User: The target is the UPF0102 protein GMBLW1_42100 from Planctomycetota, or possibly one domain of it.

Target sequence: MAESSKRLTRYPWWRRWFGRRSERAAAAYLRGLGWAIVAWNEENAGGELDLVAVDDRTIVIVEVRSTEGDDTERTAASVDLSKQQRLTRAALAWLQAKRLLDAPIRFDVLILSWPTGQANPRITHHRHAFEAVGRYQQQA

Starting minibinder, 80 residues: RPATLDDAVDAALRAIRAAGYTVSVSRVRIAILAGIRDLPGGRPNIRVVRRDDRTVTIRLSSDADGNVDTRDVTVRVERR

The two are predicted to dock like this:
């Protein structure tokens, strides 16, 4: 049964409630692929990163998006250039702190839709969602 | 509390090089980063446990809780 509770008027309600649940579901999904999760909820001078994972030799920056209902198309289209630039800066700051600036890097988007009345999310994984933005782009 | 990535990487590089190999520092850092995540805190013991012409497997171990926890990571290398 759908919860008919009103959306909270305060943006970003999902950062408090669904973010944790979505991050756990995202982590479980990524571990199921055989990836190692090496950071989450990372904050640094460049910004914020939701999840950082390792796929073989590649550092994967995973942006986790979640919604109520089934509207993955809109969510998938929402990583605009400004957000891409912020994610790139945060990723580079993280790589610098780890002394991994020469490591291959990839940006993925993981969309978790929480259909009303279902306990498990629908997961859509967009690999290589965008390239690093700026002059420091590296070959993968 | 471990800000131990650099220490673990340095130990792994020493062990791999002592075994007669050259290796990418970046590859070792990535492998250690992924492997050390699930070990108990503190500095892990690091040693080579398998090797051939193209790869070396290193074992990271910790006994912080009276139990020995290990993780094996394999890294591509070149023989010197």
């Amino acid at each position: 049964m759908a919860e008919s509770s009103k959306r909270l008027t305060r943006y970003p309600w999902w950062r408090r409630w669904f973010g944790r649940r979505s991050e756990r579901a995202a982590a479980a999904y990524l571990r199921g692929l055989g990836w190692a999760i090496v950071a989450w909820n990372e904050e640094n001078a460049g910004g914020e990163l939701d999840l950082v994972a390792v796929d073989d030799r590649t550092i994967v920056i995973v942006e986790v998006r979640s919604t109520e209902g089934d509207d993955t198309e809109r969510t998938a289209a929402s990583v605009d250039l400004s957000k891409q630039q912020r994610l790139t800066r945060a990723a580079l700051a993280w790589l610098q702190a780890k002394r991994l600036l020469d490591a291959p890097i990839r940006f993925d988007v993981l969309i978790l839709s929480w259909p009303t009345g279902q306990a498990n999310p629908r997961i859509t994984h967009h690999r290589h969602a965008f390239e690093a933005v700026g002059r420091y782009q590296q070959q993968a | 509390r471990p800000a131990t990535l650099d220490d673990a990487v340095d130990a792994a590089l020493r062990a791999i090089r002592a075994a007669g190999y050259t290796v990418s520092v970046s590859r070792v850092r990535i492998a250690i980063l992924a492997g050390i995540r699930d070990l108990p805190g503190g500095r892990p013991n690091i040693r080579v446990v398998r090797r051939d012409d193209r790869t070396v497997t290193i074992r990271l171990s910790s006994d912080a809780d009276g139990n020995v926890d290990t993780r094996d990571v394999t890294v591509r290398v070149e023989r010197r």

What is the site like?

Expert: It combines a hydrophobic patch, including the target's Val38, Val54, Trp94 and Leu100, with charged residues such as Arg57, Lys98 and Arg99. The binder meets it with its first two helices. All structures and outcomes here are predictions from a structural model, unverified by measurement.

User: What's the predicted binding outcome of mutating the binder's Leu5 to Val?

Expert: A reduction. Leu5, in the first helix, rests against the target's Lys98. With valine there is no reliable pose, perhaps because a shorter, beta-branched side chain reaches less far and suits a helix poorly.

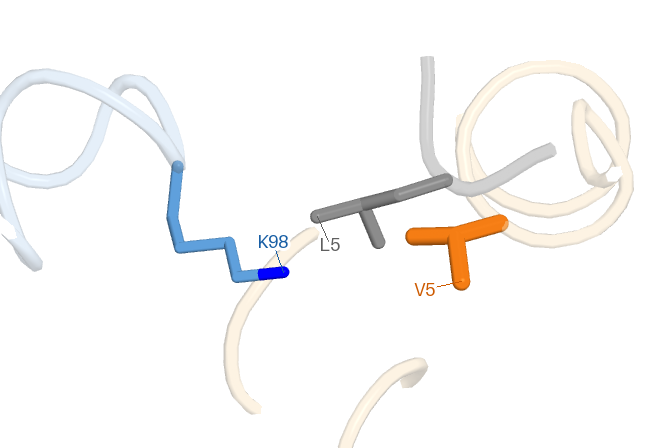
Leu5 to Val beside target Lys98, with the old side chain gray, the new one orange and the target's residues blue. Dashes in these pictures mark polar contacts in a single prediction; the text follows the consensus of the predictions, so the two can differ.

User: Explain briefly how Leu5 to Gly changes predicted binding.

Expert: It erodes it, and again the binder cannot be placed with confidence. Glycine has no side chain to lay against the target's Lys98, so both results suggest that leucine's reach helps. The start remains the running best.

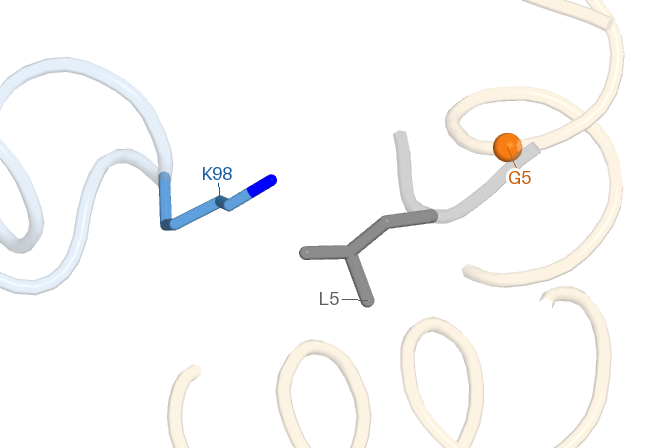
Leu5 to Gly beside target Lys98.

User: Following Arg27 to Asp, how does the binder compare with the running best?

Expert: It is predicted to bind better. Arg27, in the second helix, holds a positive charge against the target's Arg57. Aspartate keeps the contact and turns a likely repulsion into a salt bridge. This becomes the running best.

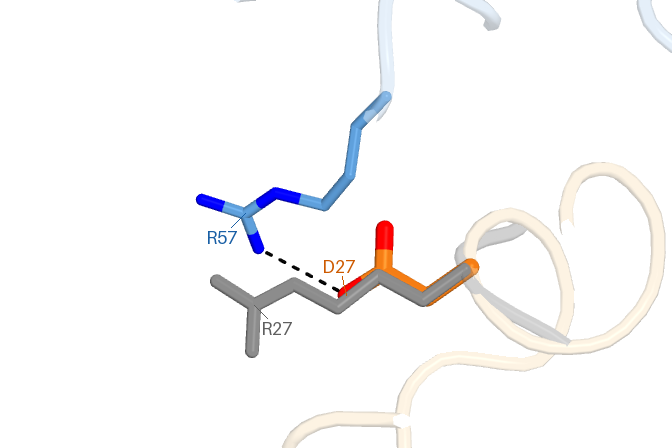
Arg27 to Asp beside target Arg57, with the old binder laid onto the new pose.

User: Classify the effect on affinity of Ile30 to Tyr, Asp38 to Val and Asn67 to Phe together: enhancing, neutral or detrimental?

Expert: Strongly detrimental in the prediction, with no dependable pose. Ile30, in the second helix, nestles against the target's Val54, Arg57 and Leu100, while the other two have no steady contact. A tyrosine ring may be too bulky there, but this step cannot separate the mutations.

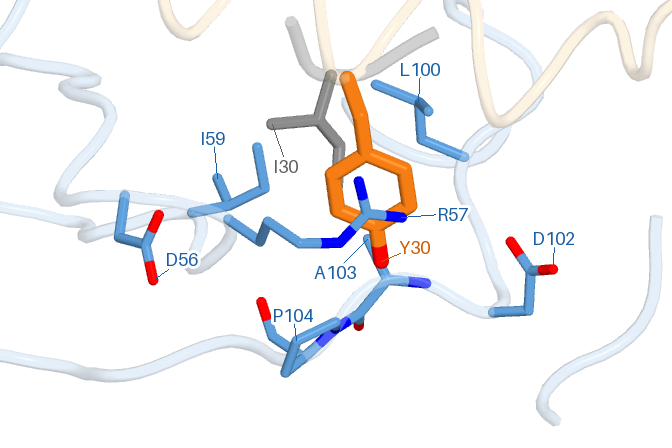
Ile30 to Tyr among target residues including Arg57, Ile59 and Leu100.

User: Is binding lost with Leu5 to Ala, Asp6 to Gly and Leu33 to Ala?

Expert: Yes, predicted binding falls sharply, and the pose becomes uncertain. Beforehand, Leu5 grazes target Lys98, Asp6 forms a salt bridge with target Arg99, and Leu33 lies against target Val38, Trp94 and Lys98. Trimming all three probably removes too much of the interface.

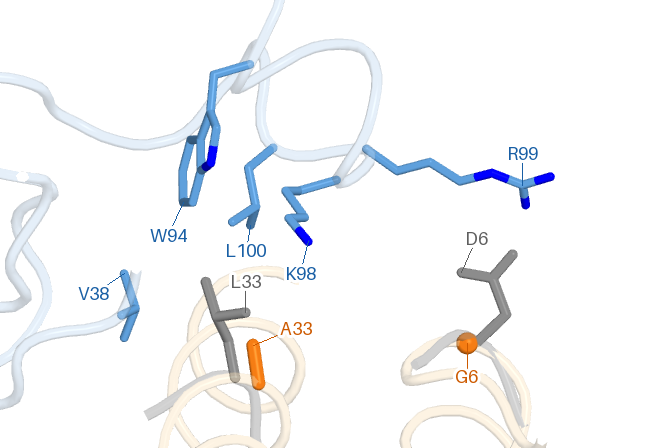
Leu33 to Ala and Asp6 to Gly near target Val38, Trp94 and Arg99, with the variant laid onto the earlier pose.

User: What's the binding outcome of Arg71 to Gln?

Expert: No meaningful shift is predicted. Neither side chain at this third-strand position steadily touches the target. Elsewhere, binder Arg37 loses its packing against target Val38, at no evident cost. The mutation is not kept.

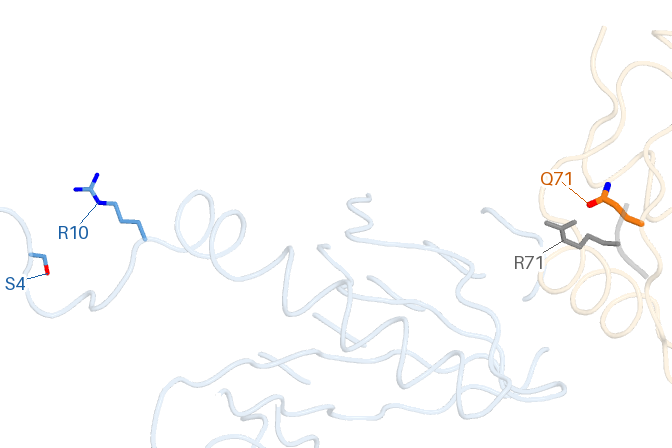
Arg71 to Gln, shown with target Ser4 and Arg10.

User: How does Arg29 to Leu change binding?

Expert: It severely erodes predicted binding. Arg29, in the second helix, lies along the target's Arg99 and Leu100 and hydrogen-bonds to the backbone of that Arg99, despite their like charges. Leucine's side chain cannot make this bond, which may be why no trustworthy pose emerges.

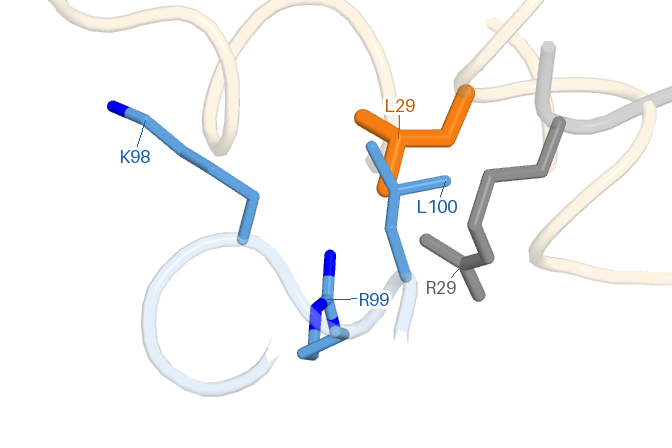
Arg29 to Leu beside target Lys98, Arg99 and Leu100.

User: After Asp38 to Ala, how does the binder compare with the running best?

Expert: It is predicted to bind worse. Neither residue, at the end of the second helix, holds a steady contact with the target, so the contacts don't explain the loss.

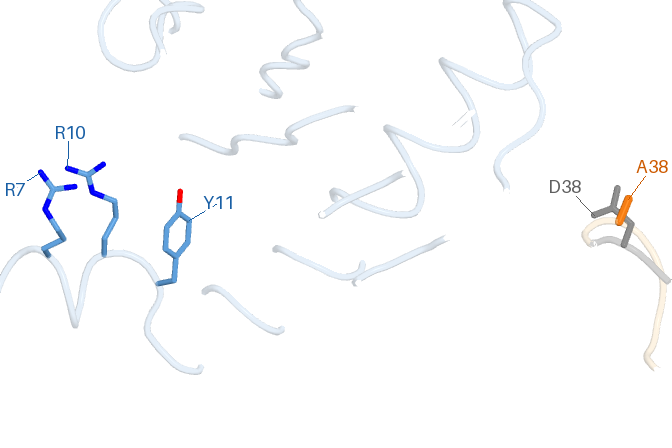
Asp38 to Ala, shown with target Arg7, Arg10 and Tyr11.

User: Are Pro2 to Arg, Leu33 to Ile and Arg71 to Leu together enhancing, neutral or detrimental?

Expert: Detrimental to computed affinity, and the pose shifts. Ile33 keeps the target's Val38 and Lys98 but misses Trp94. Binder loop position 2 loses a faint touch on target Ala97, and position 71 still makes no steady contact. Losing the tryptophan contact is a plausible cause, though not an isolated one.

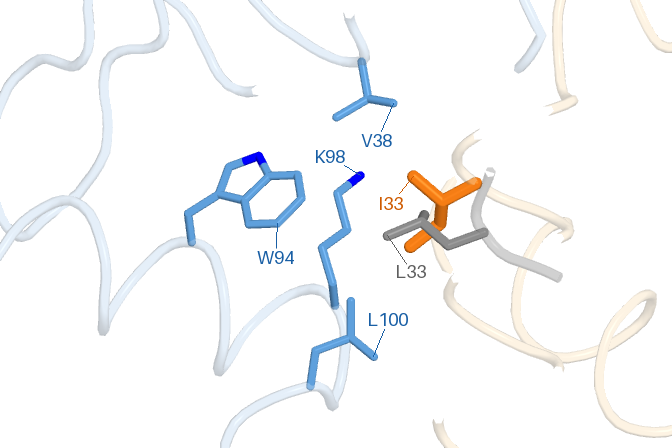
Leu33 to Ile among target Val38, Trp94, Lys98 and Leu100.

User: Is binding lost with Asp6 to Gln, Arg37 to Ala and Leu39 to Gln?

Expert: No, a gain is predicted, making this the running best. Gln6 trades the salt bridge with target Arg99 for a light touch. Ala37, in the second helix, still sits against target Val38 but gives up a hydrogen bond to its backbone. Loop position 39 has no steady contact either way. Meanwhile, binder Asp38 gains a salt bridge with target Arg31, which may offset the losses, although no single mutation can take the credit.

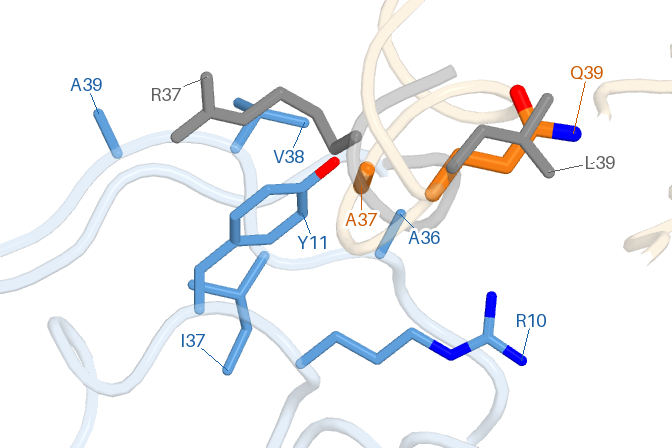
Arg37 to Ala and Leu39 to Gln, shown with target residues including Ala36, Ile37 and Val38.

User: What's the binding outcome of Asn67 to Asp?

Expert: No real shift in the prediction. This loop position has no lasting contact with the target, whether neutral or negatively charged, and the running best keeps asparagine.

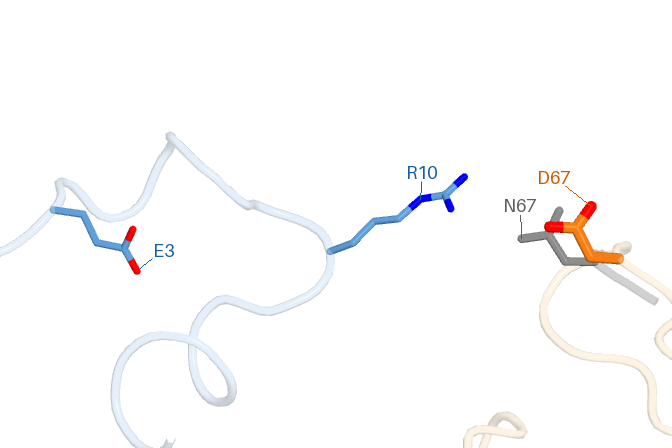
Asn67 to Asp, shown with target Glu3 and Arg10.

User: Explain briefly how Pro40 to Leu changes binding.

Expert: It weakens modelled binding. Neither residue steadily touches the target, yet the pose moves. Proline restricts the backbone and may brace this binder loop, but direct contacts offer no explanation.

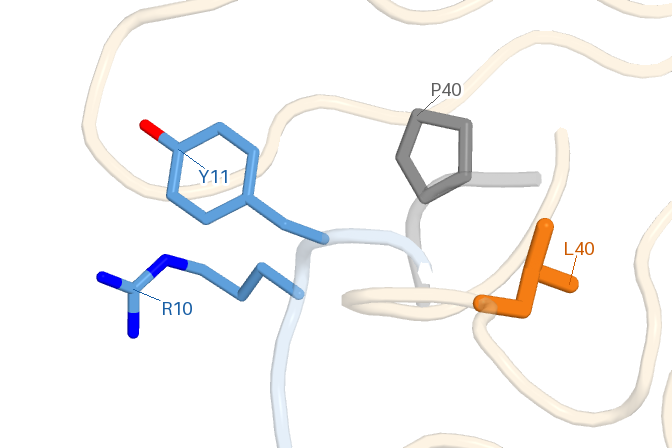
Pro40 to Leu, shown with target Arg10 and Tyr11.

User: Following Leu5 to Glu, Asp27 to Tyr and Gln39 to Glu, how does the binder compare with the running best?

Expert: It is predicted to bind far worse. Glu5 gains a salt bridge with target Lys98, and Glu39 has no steady partner. Tyr27 still leans on target Arg57 but cannot pair with its charge. Binder Arg29 also loses its backbone hydrogen bond to the target, and binder Ile30 its contact with target Ile59. Those losses seem to outweigh the new bridge.

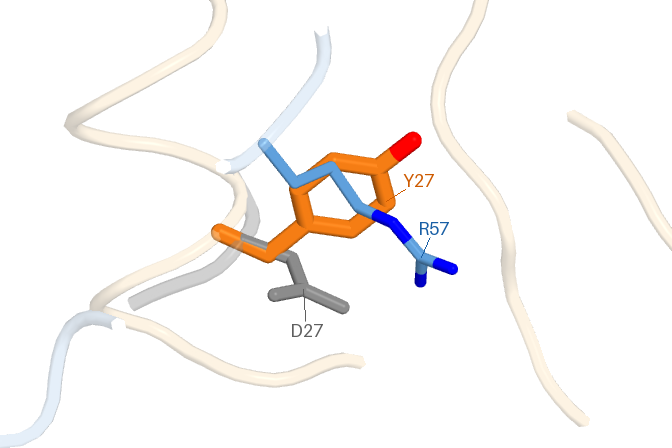
Asp27 to Tyr beside target Arg57.

User: How would you classify the effect of Arg29 to Trp on affinity?

Expert: Strongly detrimental, as modelled. Tryptophan keeps contact with the target's Leu100 but moves its packing and backbone hydrogen bond from target Arg99 to Lys98. The pose shifts: binder Ala37 and Pro40 pick up target Ala36 and Trp40, while binder Leu33 and Ala34 lose target Trp94 and Val54. The large ring appears to unseat the helix.

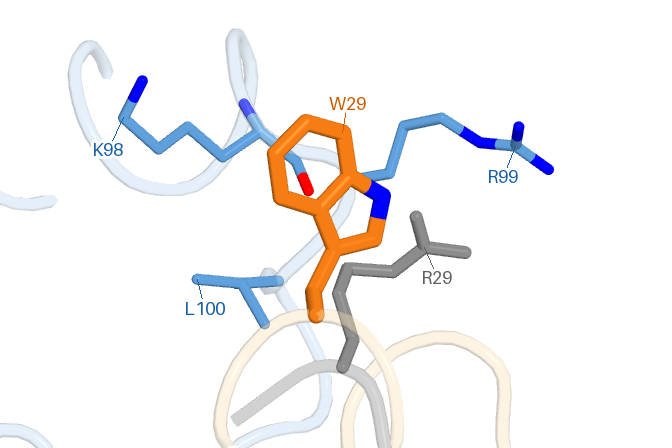
Arg29 to Trp beside target Lys98, Arg99 and Leu100.

User: Is binding lost with Leu33 to Val?

Expert: Yes, predicted binding declines. Leucine spans the target's Val38 and Trp94, whereas valine reaches only Val38. Isoleucine misses the same ring in the earlier combined step, suggesting that leucine's length and shape both matter.

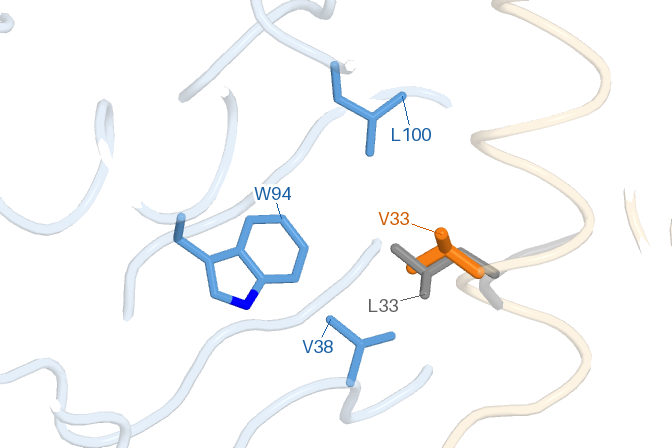
Leu33 to Val beside target Val38, Trp94 and Leu100.

User: What's the binding outcome of Gln6 to Asp, Asp27 to Leu and Arg71 to Leu?

Expert: A large predicted reduction. Asp6 regains the salt bridge with target Arg99, and Leu71 has no steady contact. Leu27 touches target Arg57 but forfeits that salt bridge. The mutations are not separated here, but the result fits the charge pair at position 27 mattering more than the one at position 6.

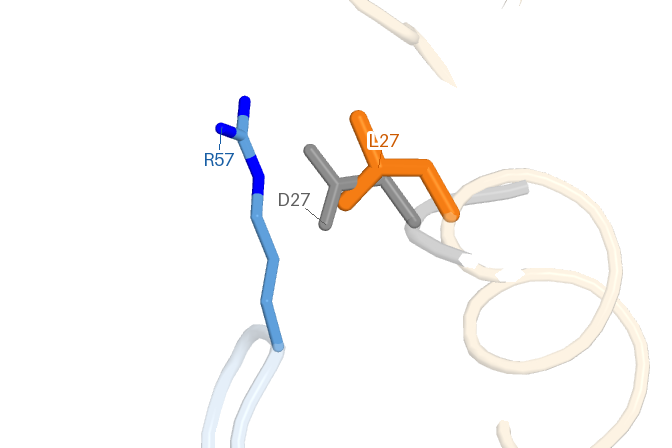
Asp27 to Leu beside target Arg57.

User: Briefly, how does Arg29 to Leu change binding in the current running best?

Expert: It again erodes predicted binding severely, leaving no reliable pose. A hydrophobic side chain alone apparently cannot replace one that both covers target Leu100 and bonds to the backbone of target Arg99.

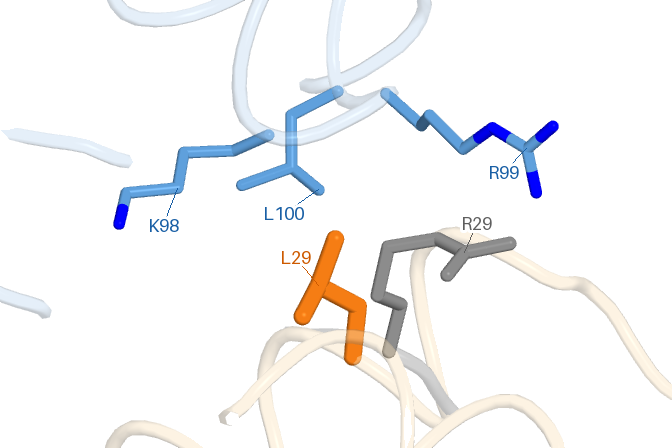
Arg29 to Leu, shown with target Lys98, Arg99 and Leu100.

User: Following Gln39 to Leu, how does the binder compare with the running best?

Expert: It is predicted to bind better and becomes the running best. This restores the starting loop residue. Neither side chain steadily meets the target, and binder Ile30 loses its contact with target Ile59, so the contacts don't account for the gain.

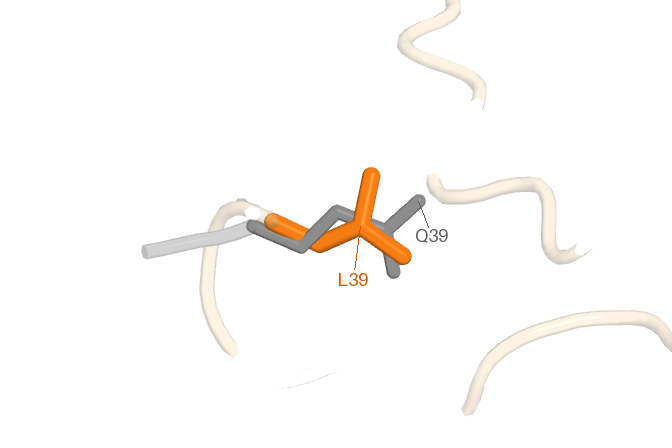
Gln39 to Leu, with no target residue close enough to be drawn.

User: Is Arg29 to Asp enhancing, neutral or detrimental to affinity?

Expert: Strongly detrimental in the prediction. Aspartate removes the like charge near target Arg99 and still touches target Leu100, but loses both the packing against Arg99 and the hydrogen bond to its backbone. Binder Arg1 now brings its own positive charge against that residue. Reach and hydrogen-bond donation seem to count for more at position 29 than matching charges.

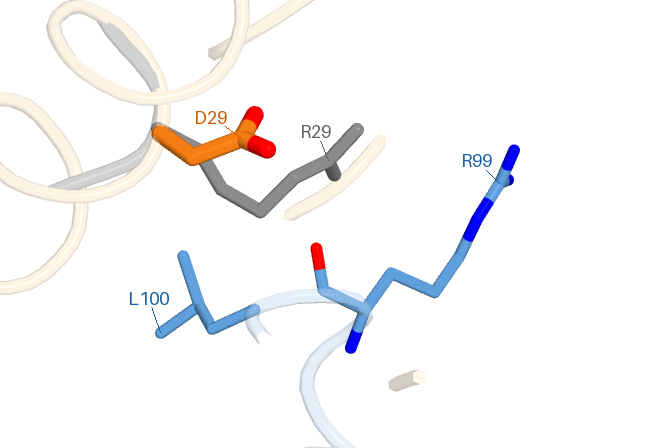
Arg29 to Asp beside target Arg99 and Leu100, with the old binder laid onto the new pose.

User: Which design is best overall?

Expert: The one carrying Asp6 to Gln, Arg27 to Asp and Arg37 to Ala. It is predicted to bind far better than the start, with a confidently modelled interface.

Its sequence: RPATLQDAVDAALRAIRAAGYTVSVSDVRIAILAGIADLPGGRPNIRVVRRDDRTVTIRLSSDADGNVDTRDVTVRVERR

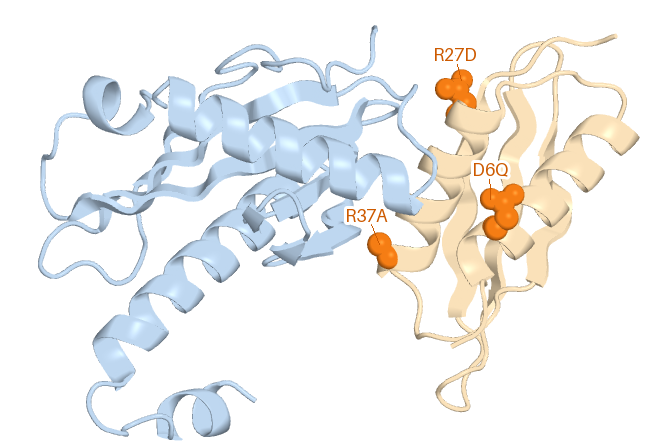
The final complex, with the target pale blue, the binder pale orange and the side chains that differ from the start as orange spheres.

User: What does this target want from a binder?

Expert: The predictions favor an interface carried by the binder's second helix. Position 27 does best with a negative charge, aspartate, facing target Arg57. Position 29 favors arginine, long enough to pack along the target and donate a hydrogen bond to the backbone of its Arg99. Hydrophobic Ile30 covers target Val54, Leu100 and Ala103, and Leu33 spans target Val38 and Trp94.

Around that core, the binder's small Ala34 and Ala37 meet target Val54 and Val38, while its polar Gln6 and Ser26 hydrogen-bond to target Arg99 and Asp102. The predictions also favor keeping the binder's Leu5, Asp38, Leu39 and Pro40, though contacts explain little about the last three.

They argue against leucine, tryptophan or aspartate at position 29, giving up the acid at 27, and shorter or beta-branched side chains at 5 and 33. A bulky ring at 30 is also suspect, though that evidence comes only from a combined step.